Student: The target is AidA, from Archangiaceae, with this sequence: MADTEQLIDILVVIDAESVMAQFGSVQPPPTMQKPTSIGKNSNLVYMFVKYDEVVKGDASSNLNVSVHPNNVIRWRGTSLTLNTQYSVMLYACDIAQGQNLISQPTPITPSVTVQVPTLSGNTVTGTTAQNFQDFYFQSVGEGAGSVSYTFSFVITDNSGTPLGYFKWDPSLIIS

The starting antibody Fv is: VH: QVQLQESGPGLVKPSETLSLTCAVSGHDNILQGVWGWIRQPPGRGLEWIGSIFLGISQQTNPSLKSRATISVDTSKNQFSLKLNSVTAADTAVYYCARQHDEGYGFEYWGQGTLVTVSS VL: DIQLTQSPSFLSASVGDRVTIICRASQGIRSFLAWYQQKPGKAPKLLIYAASTLQSGVPSRFSGSGSGTEFTLTISSLQPEDFATYYCQQVLHLPWTFGQGTKVEIK

The two are predicted to dock like this:
Amino acid sequence: MADTEQLIDILVVIDAESVMAQFGSVQPPPTMQKPTSIGKNSNLVYMFVKYDEVVKGDASSNLNVSVHPNNVIRWRGTSLTLNTQYSVMLYACDIAQGQNLISQPTPITPSVTVQVPTLSGNTVTGTTAQNFQDFYFQSVGEGAGSVSYTFSFVITDNSGTPLGYFKWDPSLIIS
Amino acid sequence: QVQLQESGPGLVKPSETLSLTCAVSGHDNILQGVWGWIRQPPGRGLEWIGSIFLGISQQTNPSLKSRATISVDTSKNQFSLKLNSVTAADTAVYYCARQHDEGYGFEYWGQGTLVTVSS
Amino acid sequence: DIQLTQSPSFLSASVGDRVTIICRASQGIRSFLAWYQQKPGKAPKLLIYAASTLQSGVPSRFSGSGSGTEFTLTISSLQPEDFATYYCQQVLHLPWTFGQGTKVEIK
């Protein structure tokens, strides 16, 4: 077993179009401090990890992940529309139960590099690096047990205008 | 290169609100990082007050959470600290800072501003 | 809260000396530790992050090591500009906390 397998990356894919269709006109309008709940078992949030890290609930809004004490956990949000219509950003995490089992998730903003193709006519001739500031939440497992938490996210249009603030309530099992 | 500069009153009366502003300049903007406030009482060590992310999400030291609020003004590329109900124990040099991109502490710091809570 | 305890709190040294400062955490923080240098009247300056990674622009005479609960900052050959107070900081468990500092003075 490689000793570098201590990092657990959770990709959170949000169907932003459907969230906006169902909750985008809620009155009074949500604020960042009072986001609109999208419910516990909605088909609006899909959570993914590596295959061998799934316990149950793969591709659901409540993914149970194989996490151990001292594992580093990161969450990154993205929109299901591949960021072509909406952008999604996780902005807050509140631990409801199991507060001593996980460190408080905190934001980090690492620089990431993506390679994009360089073309000559219809032929790929190479790649060009592009650098971005990314946005994750990071935490560490501290003890075995169940953790219930709430993540909040913002949906923006492609100009960066906030369209709404939302939350859902996943859980985590540390063993 | 990112530069930070604190500003605000150097003297605050007990029970009033301490208000400080950090101006961010250079090639960075307030929405593209994690921005923090740290203080240092005279002759003492450093204390993290809190940080703000995306202009809207903040985490504060639990010992100060009920009194400390951090906010952002995106039009001026500034972030601010309000600390309510101050006492002599809040006398310190206050620093604003930008968190390291990987979350390993604070990479860029302002020069600091001394705030004295008057006797 | 995670308490960081630095040893020694004070040391007196000569130019050219090898200086070692220890930071101990009350619980495990893996490599989530930073080292800062602070000169009088100045802001702290980040020296080392991720326990052992040298910050850009910091002289190679500074090095960091350790993981878990014990960490070391080493200055291999002390220079006149290195007389300062040094702080460690943990950045894994909120609230983020600093060591009490180690003042390095010229003898």
């Amino acid at each position: 077993m490689a000793d570098t397998e201590q990092l657990i990356d959770i990709l959170v894919v949000i169907d932003a179009e459907s969230v906006m269709a169902q909750f985008g006109s809620v009155q009074p309008p949500p604020t960042m401090q009072k986001p609109t709940s999208i419910g516990k078992n909605s088909n609006l949030v899909y959570m993914f990890v590596k295959y061998d890290e799934v316990v149950k609930g793969d591709a659901s809004s409540n993914l149970n992940v194989s996490v151990h004490p001292n594992n580093v956990i990161r969450w990154r949000g993205t929109s299901l529309t591949l960021n072509t219509q909406y952008s999604v950003m996780l902005y807050a995490c509140d631990i409801a139960q199991g507060q001593n089992l996980i460190s408080q998730p905190t934001p980090i903003t690492p620089s990431v590099t993506v390679q994009v193709p360089t073309l000559s006519g219809n032929t790929v001739t190479g790649t060009t690096a592009q650098n971005f500031q990314d946005f994750y939440f990071q935490s560490v497992g501290e003890g075995a047990g169940s953790v219930s938490y709430t993540f909040s996210f913002v949906i923006t249009d492609n100009s960066g205008t906030p369209l709404g603030y939302f939350k859902w309530d996943p859980s985590l099992i540390i063993s | 290169q990112v530069q930070l500069q604190e500003s605000g009153p150097g003297l605050v009366k007990p029970s009033e609100t301490l208000s400080l502003t950090c101006a961010v300049s250079g090639h960075d903007n307030i929405l593209q990082g994690v921005w923090g406030w740290i203080r240092q009482p005279p002759g003492r060590g450093l204390e993290w007050i809190g940080s703000i992310f995306l202009g809207i999400s903040q985490q504060t030291n639990p010992s100060l959470k009920s009194r400390a609020t951090i906010s952002v003004d995106t039009s001026k590329n500034q972030f601010s600290l309000k600390l309510n109900s101050v006492t002599a124990a809040d006398t310190a040099v206050y620093y604003c800072a930008r968190q390291h991109d990987e979350g390993y502490g604070f990479e860029y710091w302002g020069q600091g501003t001394l705030v004295t809570v008057s006797s | 809260d995670i308490q960081l305890t630095q040893s020694p709190s004070f040391l007196s040294a000569s130019v050219g000396d090898r200086v070692t400062i220890i930071c101990r955490a009350s619980q495990g923080i893996r490599s989530f530790l930073a080292w800062y240098q602070q000169k009088p009247g100045k802001a702290p300056k980040l020296l080392i992050y991720a326990a052992s990674t040298l910050q850009s622009g910091v002289p190679s005479r500074f090095s960091g090591s350790g993981s878990g609960t014990e960490f070391t900052l080493t200055i291999s050959s002390l220079q006149p500009e290195d007389f300062a107070t040094y702080y460690c900081q943990q950045v894994l468990h909120l609230p983020w906390t600093f060591g009490q500092g180690t003042k390095v003075e010229i003898k």

Tutor: Every structure and outcome we discuss is a prediction, and none rests on measured binding.

Student: Numbering each chain sequentially and leaving target residues without a prefix, what does H:Q59N in CDR-H2 do?

Tutor: It is predicted to be neutral. H:Gln59 hydrogen bonds to the backbone of Pro105, while the shorter asparagine only grazes Thr106. That bond appears dispensable, and the parent sequence stays as it is.

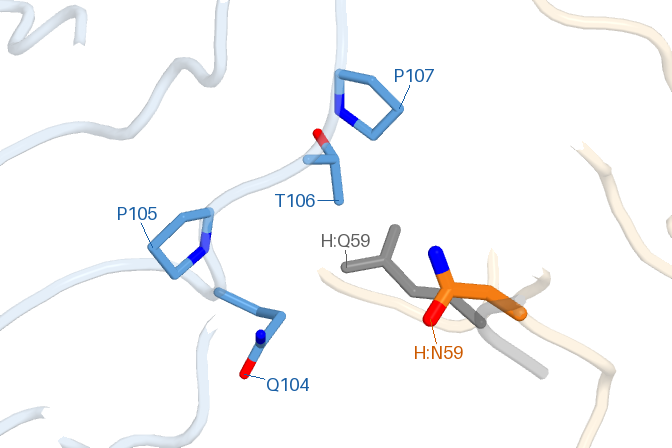
H:Q59N near Gln104, Pro105, Thr106 and Pro107, with the old side chain gray, the new one orange and target residues blue. Only one of the repeated predictions is pictured each time, with dashes for its possible hydrogen bonds; the discussion ignores those that don't recur across predictions.

Student: What about H:L54V in the same loop?

Tutor: This mutant ranks far worse. H:Leu54 rests against Met89, Tyr91 and Phe135, a largely hydrophobic patch, and with valine no reliable binding mode emerges. Valine is also hydrophobic, but it is shorter and branches next to the backbone, so it probably cannot fill the same space.

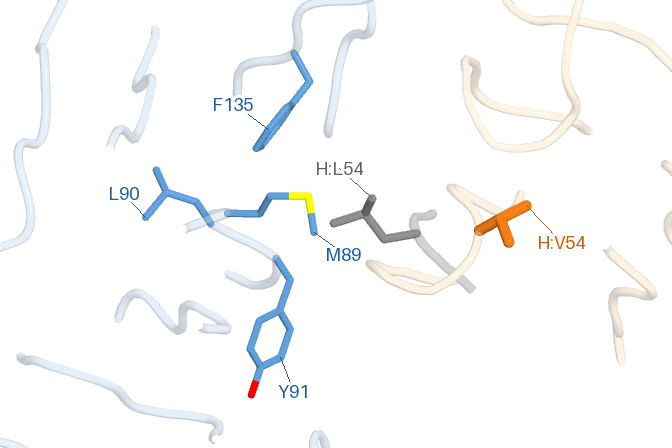
H:L54V with Met89, Leu90, Tyr91 and Phe135 of the target.

Student: How does L:L92I in CDR-L3 fare?

Tutor: The replacement is computed to be neutral. Leucine and isoleucine both sit against Val140, suggesting that this contact accepts either shape of a medium aliphatic side chain. The parent sequence keeps leucine.

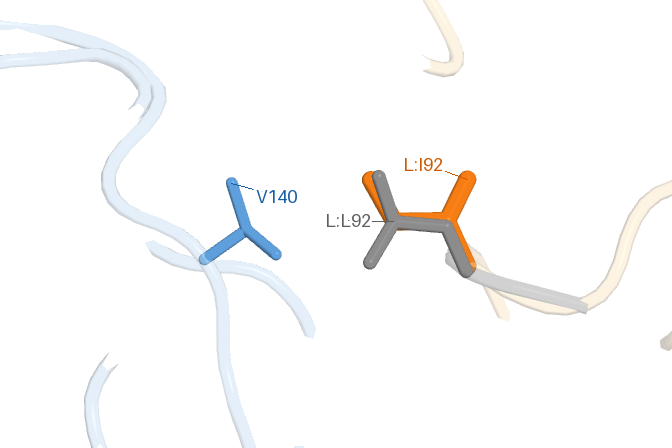
L:L92I beside the target's Val140.

Student: And L:L94A, two positions along?

Tutor: It is expected to reduce affinity sharply. L:Leu94 lies against Gln104 and Thr106, whereas the alanine mutant cannot be placed on the target with confidence. A lone methyl group presumably leaves too much of that surface uncovered.

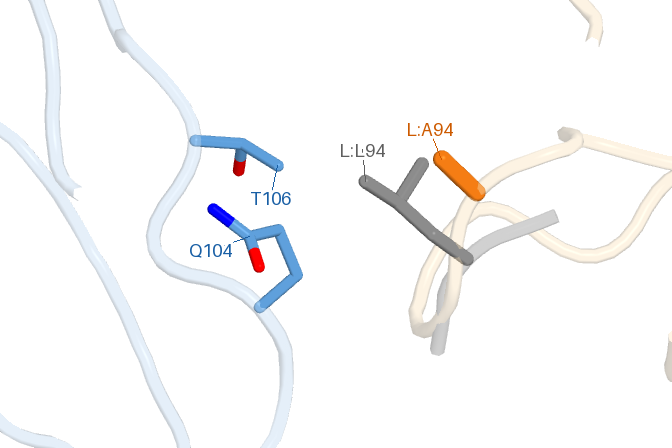
L:L94A with the target's Gln104 and Thr106.

Student: What happens with L:L92W?

Tutor: That is predicted to be strongly deleterious. Leucine has its contact with Val140, but tryptophan yields no trustworthy complex from which to read new contacts. Since isoleucine is tolerated, the likely difficulty is fitting a large, rigid indole ring here.

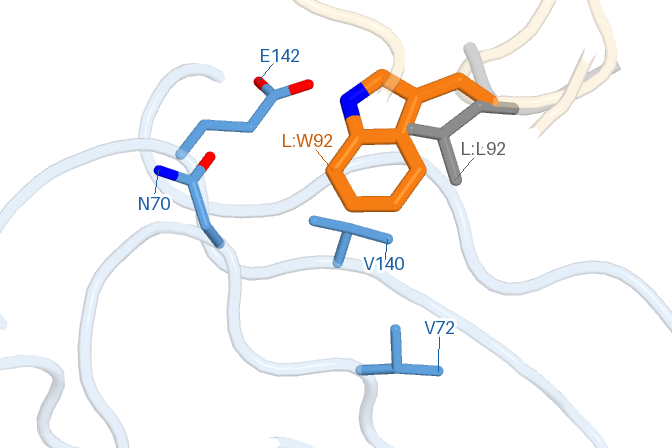
L:L92W laid onto the parent sequence's pose, with Asn70, Val72, Val140 and Glu142.

Student: What does H:G33Y do in CDR-H1?

Tutor: It ranks better and becomes the parent sequence. H:Gly33 scarcely reaches Thr109, while tyrosine lays its side chain against Gln133. Elsewhere, H:Asp101 loses its hydrogen bond to Ser111. The added contact surface, at a position that had no side chain, seems to outweigh that loss.

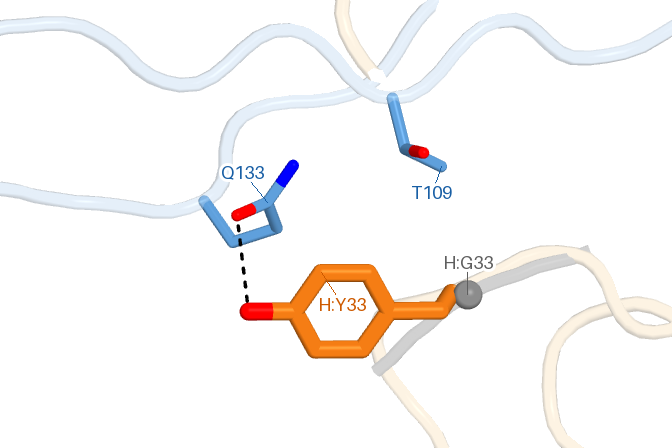
H:G33Y with the target's Thr109 and Gln133.

Student: With H:Tyr33 in place, how does L:L94Q compare?

Tutor: It ranks about level, so leucine stays. Glutamine keeps the contact with Gln104 but not the one with Thr106, and H:Gln59 recovers a hydrogen bond to the Pro105 backbone. Taken with alanine, this suggests that the position needs some length more than it needs hydrophobicity.

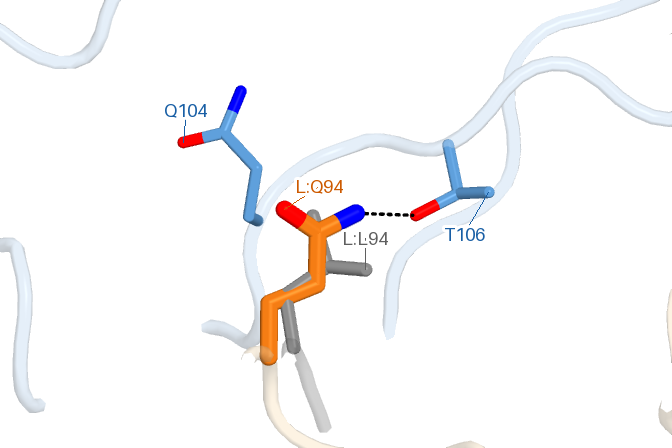
L:L94Q with Gln104 and Thr106 of the target.

Student: What is the effect of H:I56D in CDR-H2?

Tutor: It is expected to enhance affinity, and it is carried forward. H:Ile56 touches Met32 and Tyr91. Aspartate stays against Met32, gives up Tyr91 and hydrogen bonds to Gln33. Meanwhile H:Ser57 settles against Tyr91, and H:Tyr104 against Thr106 and Gln138. A small polar residue may suit this spot beside a target loop, although the gain could also come from those other contacts.

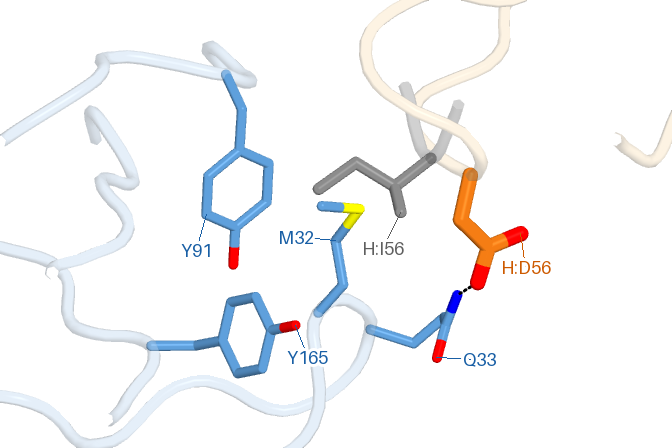
H:I56D with the target's Met32, Gln33, Tyr91 and Tyr165.

Student: On that parent sequence, what does H:F53L do?

Tutor: It is computed to be highly unfavorable. H:Phe53 nestles among Pro107, Thr109, Phe135 and Phe137, and the leucine mutant has no dependable docked arrangement. Aromatic rings pack well against proline and against each other, and leucine probably lacks the broad, flat face to span these residues.

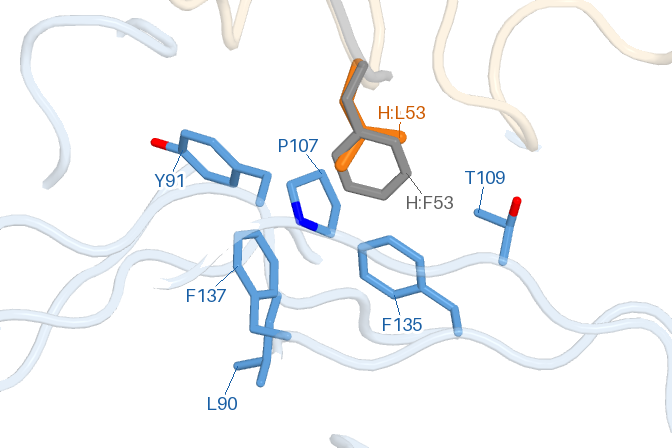
H:F53L with Leu90, Tyr91, Pro107, Thr109, Phe135 and Phe137.

Student: How about H:D56N?

Tutor: The prediction is neutral, and aspartate is retained. Asparagine still touches Met32 but loses the Gln33 hydrogen bond. Other contacts reshuffle. H:Leu54 gains Phe135, and H:Gln59 and H:Asp101 bond to the backbone at Pro105 and Thr109, respectively. H:Phe53 leaves Thr109, H:Tyr33 loses a hydrogen bond to Gln133, and H:Tyr104 loses one to the Thr106 backbone. Neither the negative charge nor the Gln33 bond looks essential, so small size and polarity may be what count.

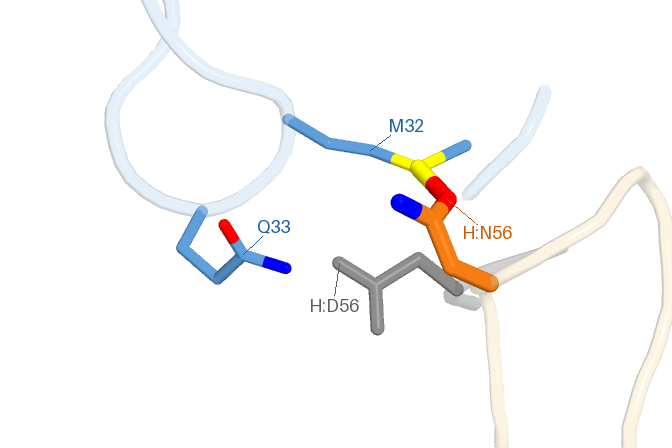
H:D56N beside the target's Met32 and Gln33.

Student: What comes of H:F53I?

Tutor: It is expected to hurt badly. In place of phenylalanine's contacts with Pro107, Thr109, Phe135 and Phe137, there is again no credible model of the complex. With both leucine and isoleucine falling so far behind, hydrophobicity alone seems insufficient, which points to the size and shape of the ring.

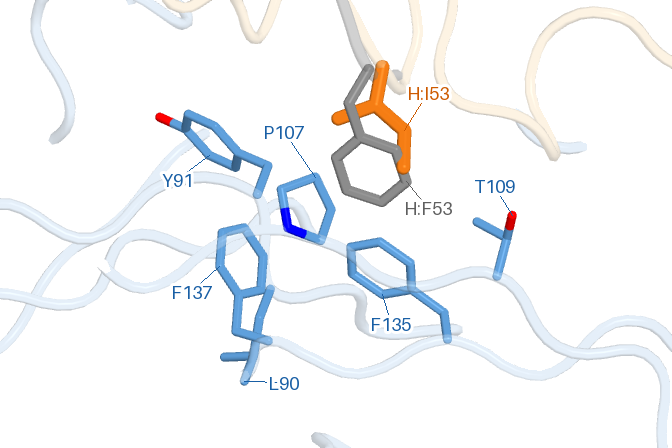
H:F53I with Leu90, Tyr91, Pro107, Thr109, Phe135 and Phe137.

Student: In CDR-H3, how does H:D101Y turn out?

Tutor: It ranks much worse. In the parent sequence, H:Asp101 only brushes the stretch from Ile108 to Ser111, along with Gln133. Tyrosine does make firm contact with Pro110, but H:Phe53 loses Thr109, and H:Tyr104 loses its hydrogen bonds to both the side chain and backbone of Thr106. The bulky ring may displace its neighbors, though the contacts do not fully account for so large a drop.

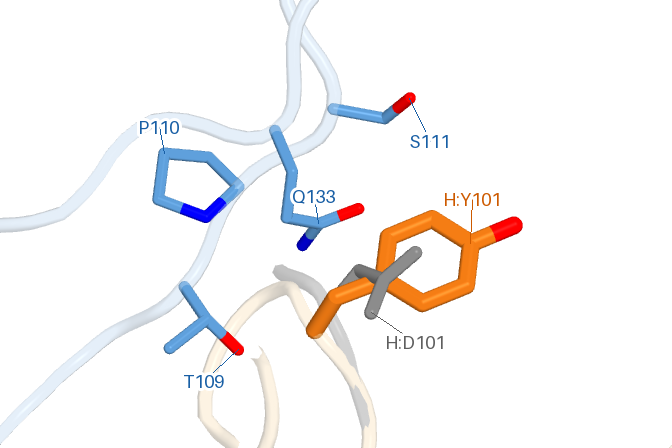
H:D101Y with the target's Thr109, Pro110, Ser111 and Gln133.

Student: What does H:S57D do, back in CDR-H2?

Tutor: This replacement is predicted to be deleterious. H:Ser57 lies against Tyr91 and hydrogen bonds to its backbone, while aspartate holds no lasting contact with the target. H:Asp56 gains Tyr91 and H:Leu54 gains Phe135, but the bonds from H:Asp56 to Gln33 and from H:Tyr104 to Thr106 disappear. Serine's hydroxyl can donate a hydrogen bond and a carboxylate cannot, which may explain the loss. A second negative charge beside H:Asp56 could also contribute.

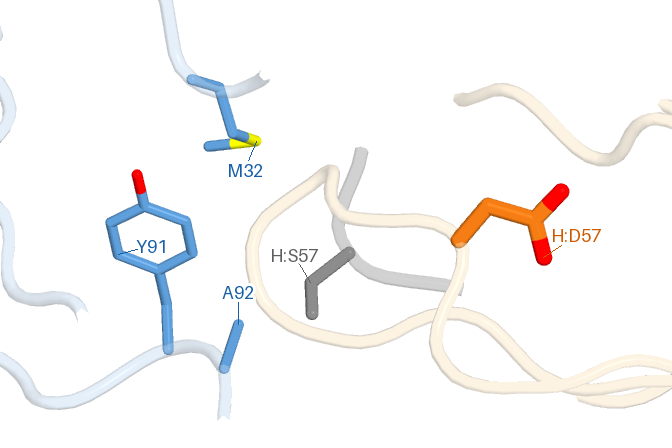
H:S57D with Met32, Tyr91 and Ala92 of the target.

Student: And H:Y104I in CDR-H3?

Tutor: The mutant ranks worse. H:Tyr104 hydrogen bonds to the side chain and backbone of Thr106, and it rests against Thr106, Ile108 and Gln138. Isoleucine maintains none of these contacts. It is shorter and has no hydroxyl, so reach and hydrogen bonding may both matter, but this comparison cannot separate them.

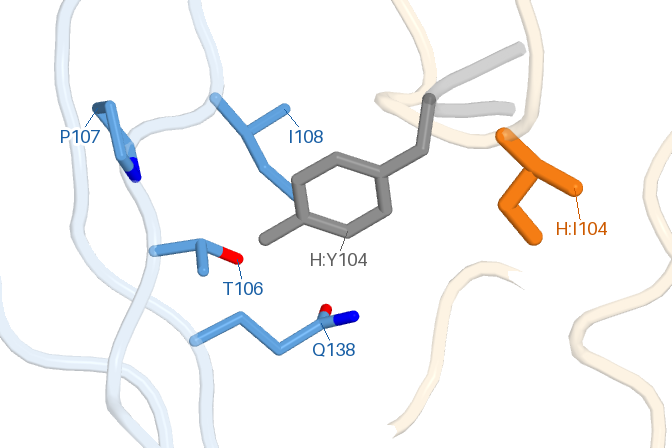
H:Y104I with the target's Thr106, Pro107, Ile108 and Gln138.

Student: What is the outcome for H:S57G?

Tutor: It is computed to be very unfavorable. Serine's hydrogen bond and packing with Tyr91 vanish, and glycine just skims Met32. H:Phe53 loses Thr109 and H:Tyr104 its bonds to Thr106, and new contacts from H:Leu54 to Phe135 and H:Gln59 to the Pro105 backbone do not compensate. As with aspartate, the missing hydroxyl is a plausible cause, and glycine may also make the loop more flexible.

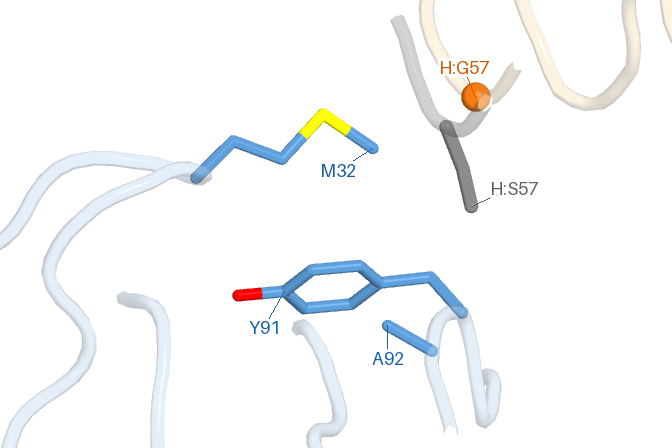
H:S57G with the target's Met32, Tyr91 and Ala92.

Student: Which design comes out best overall?

Tutor: The one carrying H:G33Y and H:I56D. It ranks far better than the starting Fv, and its interface is predicted with confidence. Its sequence is: VH: QVQLQESGPGLVKPSETLSLTCAVSGHDNILQYVWGWIRQPPGRGLEWIGSIFLGDSQQTNPSLKSRATISVDTSKNQFSLKLNSVTAADTAVYYCARQHDEGYGFEYWGQGTLVTVSS VL: DIQLTQSPSFLSASVGDRVTIICRASQGIRSFLAWYQQKPGKAPKLLIYAASTLQSGVPSRFSGSGSGTEFTLTISSLQPEDFATYYCQQVLHLPWTFGQGTKVEIK

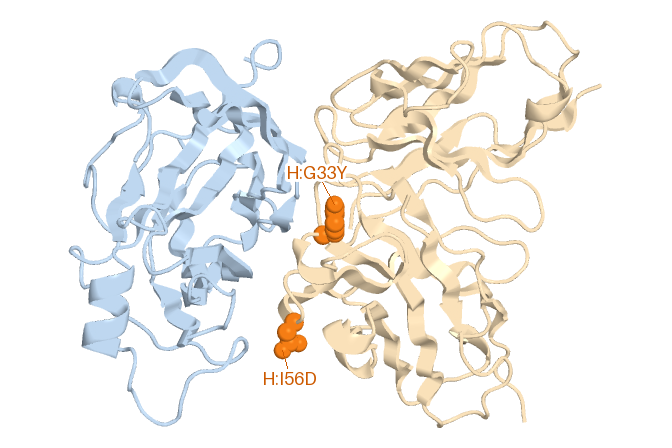
The whole final complex, with the target pale blue, the binder pale orange and the side chains that differ from the start as orange spheres.

Student: So what does AidA want from a binder?

Tutor: The predictions favor a hydrophobic center in CDR-H2, with the aromatic ring of H:Phe53 among Pro107, Phe135 and Phe137, and H:Leu54 against Met89 and Tyr91. Around it, they favor serine at H:57 for the Tyr91 backbone, a small polar residue such as aspartate or asparagine at H:56, and tyrosines at H:33 for Gln133 and at H:104 for Thr106, Ile108 and Gln138. On the light chain, L:92 suits leucine or isoleucine against Val140, and L:94 suits a side chain long enough to meet Gln104, such as leucine or glutamine. H:59 accepts glutamine or asparagine.

The predictions argue against aliphatic substitutes for the rings at H:53 and H:104, against shortening H:54 to valine or L:94 to alanine, and against aspartate or glycine at H:57. They also disfavor tryptophan at L:92 and tyrosine at H:101, so adding a large ring is expected to help only where the surrounding interface can accommodate it.